Engineer: The target is an HTH luxR-type domain-containing protein from Candidatus Peregrinibacteria.

Target: MDSPTMHPMQSELSYPELSKEELRDTSIALAVDPRMLRESFAMSLKKTYGIVAAPDPASDDAAASIVGMEPKIIIVTAHPTTLRIAIEVRRNSAQTRALLLSPTIESALWEECLALAPEGCLPTQEETSSVGLGDLHQAICMLRTGHTFIPIEVLRGIYRRALDGVENEAPASEDSVLTHRELGIVSLLLKEPGLANKQIASRLHVSIYTVKNHIHNMLRKCGVPSRGRLIEHCRRKQSQPGT

Starting binder: MSARELIRRFFDKGLIFVYPKTVEEAEEFAEEIREALENYKLSPEEREMAEEILEAVEETLEENERARRRR

Backbone model:
Amino acid sequence: MDSPTMHPMQSELSYPELSKEELRDTSIALAVDPRMLRESFAMSLKKTYGIVAAPDPASDDAAASIVGMEPKIIIVTAHPTTLRIAIEVRRNSAQTRALLLSPTIESALWEECLALAPEGCLPTQEETSSVGLGDLHQAICMLRTGHTFIPIEVLRGIYRRALDGVENEAPASEDSVLTHRELGIVSLLLKEPGLANKQIASRLHVSIYTVKNHIHNMLRKCGVPSRGRLIEHCRRKQSQPGT
Amino acid sequence: MSARELIRRFFDKGLIFVYPKTVEEAEEFAEEIREALENYKLSPEEREMAEEILEAVEETLEENERARRRR
């Protein structure tokens, strides 16, 4: 039905670009496994960036050599050894930004990924696909210009995981008294239950985010899970005051 | 440790640039977040997280619109 790839200009995003001087000034360390991937990345990145170091992660000196280099960026694959190297580098080189290469953020390595606190993530497919070099260069550019770079599929997955189990019992709260502003919203919703949050914001001369926050608090205070049930709850209270 | 903490750390490091494959993917995610803000019982932390992610996705969509006009 939909044709999301029919409009090439709609699918292209505008990204910052680095000057030739900035490319030469970009130093990159690789904490990458396996060796074949590490060597491939080093070869390709050296064509573009001024300094690329790719020490063997198994070496006892790998982290120390990278710390001594003070790289602008460390590129790290999601393995126990490479993550530990990158974490040590970040602790001892606070200006170094981390780009994590991972197909997903697996629960087994969750604590290491959190300790790394990367400024960017770039998904890789398993052994059947390689990371696109264009995507890698784009991520490097974003990190060098001060951006946190997150692919939407990674963010969406983390978001869904963060909300897992949200549909639990309605709260019974001692602060269930609606504020003056919240009562104003009740009045609008009882009169015109189809109003969108934007329309409520317009009627009340506040931002849409203010309305969203008020409705959130009203849901919590009334112990209902949704706006539709909020309206039903408030309609019952209008018919039976005091509940 | 939770997924909420990972998201917070991303946002603590500055501007988030969300990298969608398509505008439609970004629009679908934005709608998913709006539905959660409307229909789910979110704690204050969950609501703040969802609002920050939505803002980042909406900023990406706005930047894409500006880029199309500069073409």

Analyst: All structures and binding outcomes here are computed predictions, not measurements.

Engineer: What does isoleucine in place of the binder's Leu6 do? The leucine touches target Trp110, Leu114 and Ile158.

Analyst: Predicted affinity is about unchanged, so the starting design stays. The binder shifts, and isoleucine keeps only Leu114, suggesting some tolerance here.

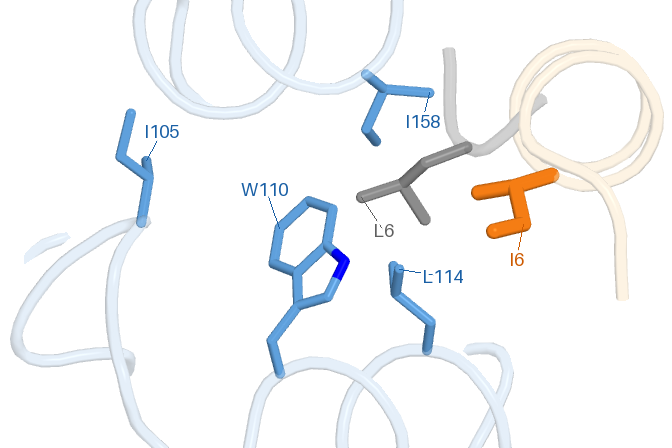
Isoleucine (orange) in place of Leu6 (gray), with target Trp110, Leu114 and Ile158 (blue). Only one of the repeated predictions is pictured each time, with dashes for its possible hydrogen bonds; the text counts only contacts that most of the models share.

Engineer: And aspartate in place of Ala3, with glutamine in place of both Tyr19 and Glu25? On the target, Ala3 touches Trp110 and Arg161, Tyr19 touches Tyr15 and Phe149, and Glu25 lies near Glu153.

Analyst: Predicted binding is stronger, and all three carry forward. In a shifted pose, Asp3 forms a salt bridge with target Arg161, Gln19 hydrogen-bonds to target Asp135 and Gln138, and Gln25 trades likely repulsion for a hydrogen bond with Glu153. Any of these could contribute.

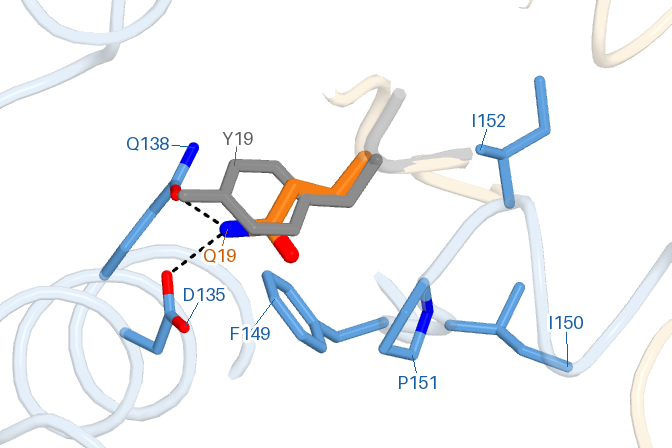
Glutamine in place of Tyr19, with target Asp135, Gln138 and Phe149.

Engineer: What about tyrosine in place of Phe29, leucine in place of Glu31 and tyrosine in place of Ala50? Phe29 rests against target Ile152, Leu155, Arg156 and Tyr159, Glu31 has no steady partner, and Ala50 grazes Tyr159.

Analyst: This step is predicted to bind far worse. No reliable pose emerges, so contacts cannot explain why.

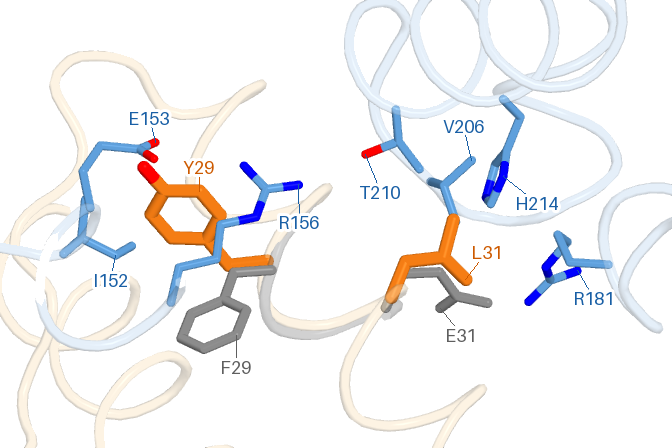
Tyrosine and leucine in place of Phe29 and Glu31, overlaid on the earlier pose with target Ile152 and Arg156.

Engineer: And glutamate in place of Arg68, which currently has no lasting target contact?

Analyst: Predicted binding holds about level, and the mutation is not kept. Glutamate finds no partner either, which may explain the indifference to charge.

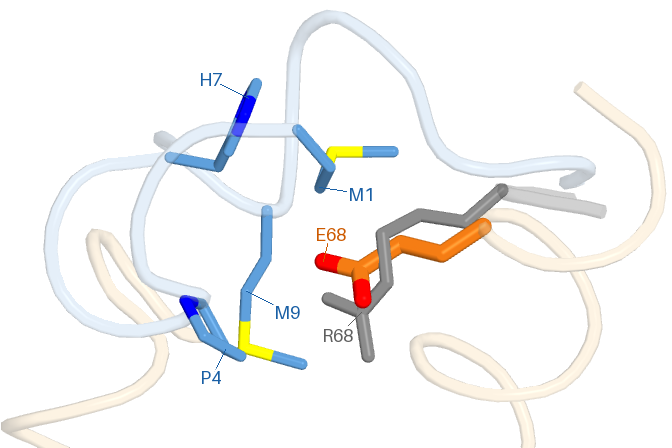
Glutamate in place of Arg68, with target His7 and Met9.

Engineer: How about glutamate in place of Phe11, also without a steady target contact?

Analyst: Predicted affinity decreases sharply. Glutamate makes no steady contact, so the cause is unclear; perhaps the ring supports the binder's own fold.

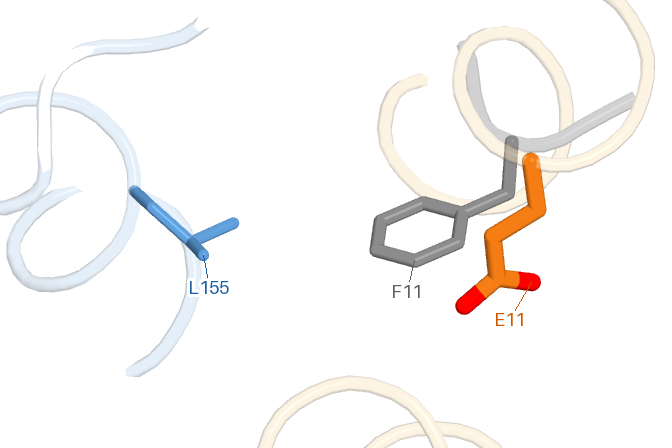
Glutamate in place of Phe11, with target Leu155.

Engineer: Consider valine in place of Phe17, tyrosine in place of Glu27 and methionine in place of Glu46. Phe17's target partners include Gln138, Met142 and Phe149, Glu27 has none, and Glu46 touches target Leu163.

Analyst: Together they are computed to be unfavorable. The pose shifts, Tyr27 reaches target Pro8 and Met46 packs more broadly, but Val17 loses Gln138 and Phe149, possibly outweighing those gains.

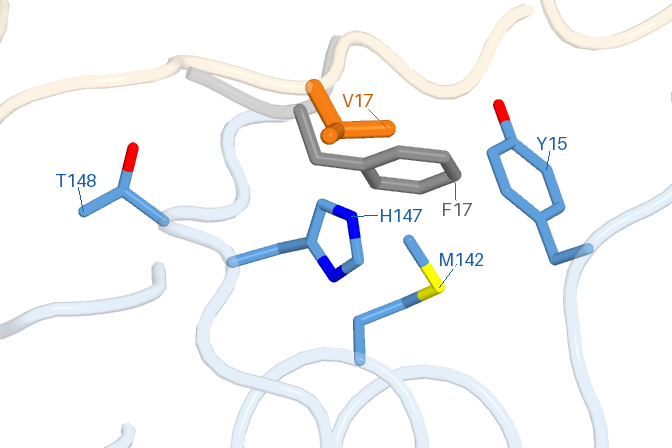
Valine in place of Phe17, with target Tyr15, Met142 and His147.

Engineer: And isoleucine in place of Val18, which sits against target Ile152 and Leu155?

Analyst: Predicted affinity increases, making this the best design so far. The pose shifts while isoleucine keeps both partners, and its extra carbon probably fills this hydrophobic patch better.

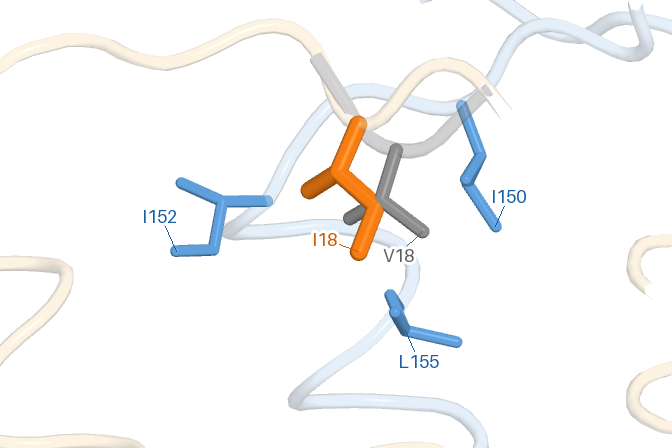
Isoleucine in place of Val18, with target Ile150, Ile152 and Leu155.

Engineer: What of threonine in place of Phe17, with methionine in place of both Lys21 and Glu24? On the target, Phe17 touches Gln138, Met142, His147 and Phe149, Lys21 bonds to Met9's backbone, and Glu24 meets Met6 and His7.

Analyst: Predicted binding is much weaker. Thr17 keeps its backbone bonds but loses Gln138 and His147, Met21 retains Met9, and Met24 moves to target Pro4. Losing the ring may matter again, though no step isolates it.

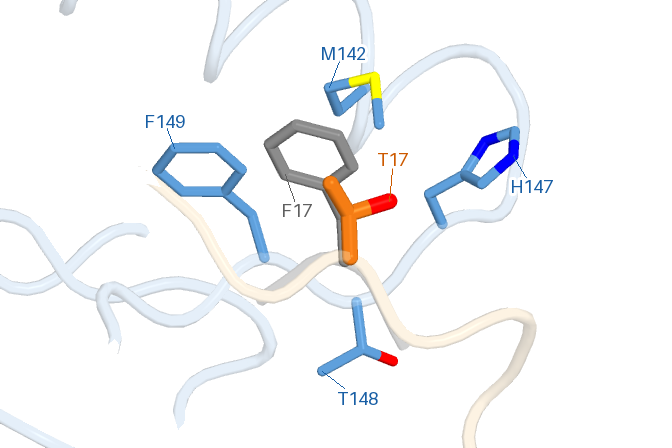
Threonine in place of Phe17, with target Met142, His147 and Phe149.

Engineer: And histidine in place of Gln25, which leans on target Ile152?

Analyst: That is predicted to weaken binding. Histidine only brushes target Ile152 and Arg156, perhaps because its ring adapts less readily than glutamine.

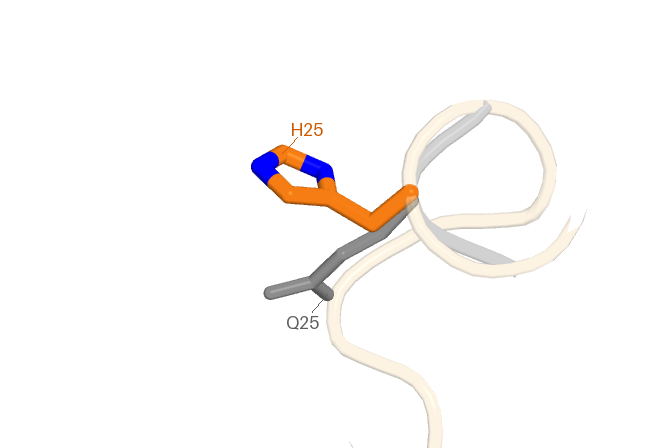
Histidine in place of Gln25, with no target residue near enough to show.

Engineer: Take histidine in place of Met1, tryptophan in place of Gln25 and arginine in place of Glu32. Met1 touches target Leu114, Gln25 touches target Ile152, and Glu32 forms salt bridges with target Arg156 and Arg160.

Analyst: The combination is computed to be very unfavorable, with no dependable pose. Arg32 would plausibly repel those arginines, but the other mutations may share the blame.

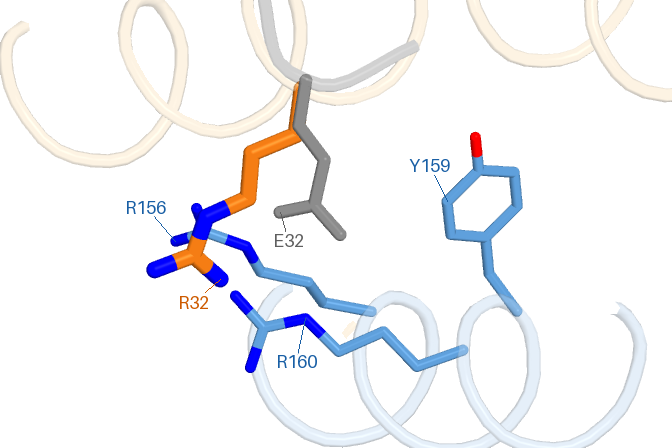
Arginine in place of Glu32, overlaid on the earlier pose with target Arg156, Tyr159 and Arg160.

Engineer: What about tyrosine in place of Phe10, lysine in place of Gln19 and valine in place of Ile53? On the target, Phe10's partners include Gly120 and Phe149, Gln19 bonds to Asp135 and Gln138, and Ile53 touches Leu155 and Tyr159.

Analyst: Predicted affinity decreases greatly. Tyr10 bonds to target Pro118's backbone but leaves Gly120 and Phe149, Lys19 loses Asp135, and Val53 loses Tyr159. Each loss could play a part.

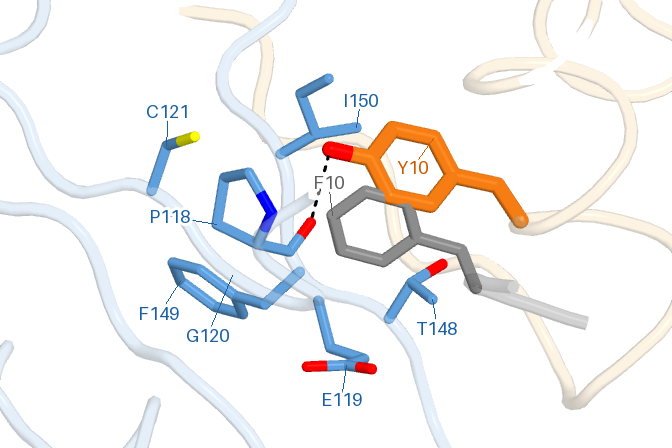
Tyrosine in place of Phe10, with target Pro118, Gly120 and Phe149.

Engineer: And proline in place of Leu15, a loop residue that touches target His147 and makes backbone bonds with target Gly146 and Thr148?

Analyst: This is predicted to bind better and becomes the best design so far. Proline keeps His147 and Thr148 but loses the Gly146 bond. It may stiffen the loop leading into the binder's strand.

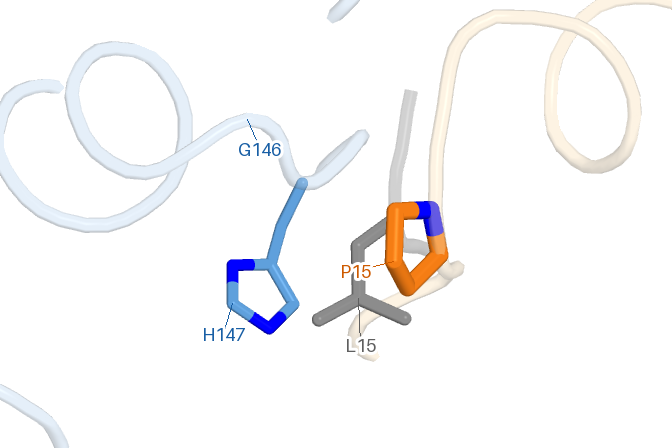
Proline in place of Leu15, with target Gly146 and His147.

Engineer: How does tyrosine in place of Phe29 fare alone? The ring still meets target Ile152, Leu155, Arg156 and Tyr159.

Analyst: Predicted binding is weaker. The binder shifts and tyrosine loses Leu155 and Tyr159, suggesting that a hydroxyl suits this nonpolar patch poorly.

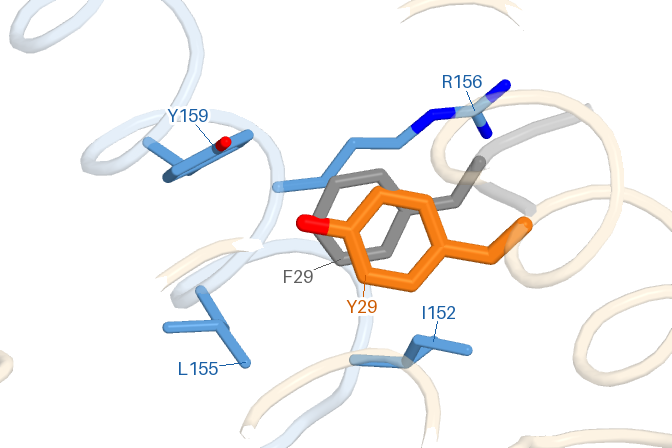
Tyrosine in place of Phe29, with target Ile152, Leu155, Arg156 and Tyr159.

Engineer: And lysine in place of Phe10, histidine in place of Glu38 and tyrosine in place of Thr60? Phe10 nestles against target Glu119 through Cys121, Phe149 and Ile150, Glu38 lacks a steady partner, and Thr60 skims target Met9 and Leu13.

Analyst: They are predicted to weaken binding substantially. Lys10 bonds to target Pro118's backbone but packs only against Ile150. His38 grazes target Thr179, and Tyr60 engages target Ser11 and Leu13. Lost aromatic packing is one plausible cause.

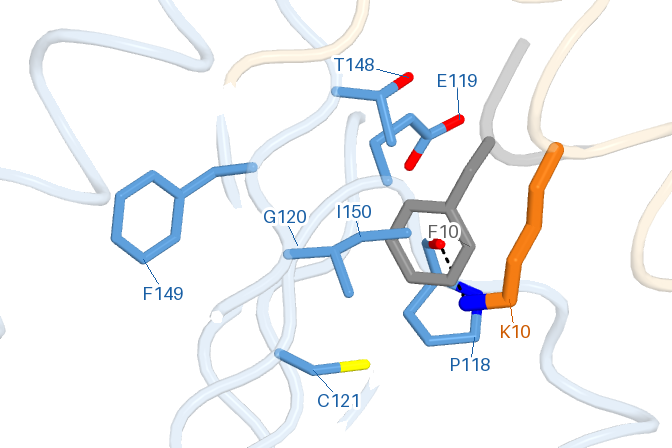
Lysine in place of Phe10, with target Pro118, Phe149 and Ile150.

Engineer: What about glutamate in place of Ile7, leucine in place of Lys41 and asparagine in place of Leu42? On the target, Ile7 touches Leu155 and Ile158, Lys41 meets Glu167 and Glu169, and Leu42 brushes Leu163 and Val166.

Analyst: Predicted binding is far weaker, and the pose is uncertain. A charge against Leu155 and Ile158 could be costly, though the mutations cannot be separated.

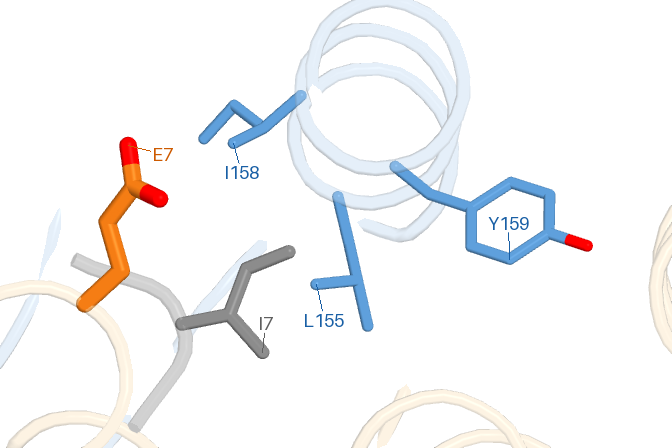
Glutamate in place of Ile7, overlaid on the earlier pose with target Leu155, Ile158 and Tyr159.

Engineer: Which design is best overall?

Analyst: The one carrying Asp3, Pro15, Ile18, Gln19 and Gln25. It is predicted to bind far better than the start, with a confidently modelled interface.

Final binder: MSDRELIRRFFDKGPIFIQPKTVEQAEEFAEEIREALENYKLSPEEREMAEEILEAVEETLEENERARRRR

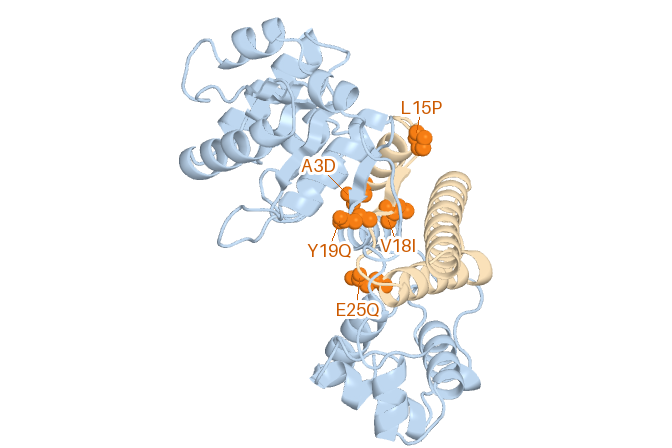
The final complex, with the target pale blue, the binder pale orange and mutated side chains as orange spheres.

Engineer: What does this target want from a binder?

Analyst: The predictions favor a strand whose backbone pairs with target Thr148, Ile150 and Ile152. On the binder, that means proline at 15 leading in, probably an aromatic ring at 17, isoleucine at 18 and a neutral hydrogen-bonding side chain at 19.

They also favor hydrophobic binder residues at 7, 29, 33, 49 and 53 along the target helix bearing Leu155, Ile158 and Tyr159, and binder Phe10 against target Phe149 and Ile150. At the edges, acidic binder residues at 3 and 32 complement the target's arginines, and glutamine is preferred to histidine at 25.

The predictions argue against tyrosine at binder position 29 and glutamate at 11, even though Phe11 makes no steady target contact. Less certainly, since those mutations come in groups, they discourage replacing the binder's Phe10 or Phe17, charging position 7 or reversing the charge at 32.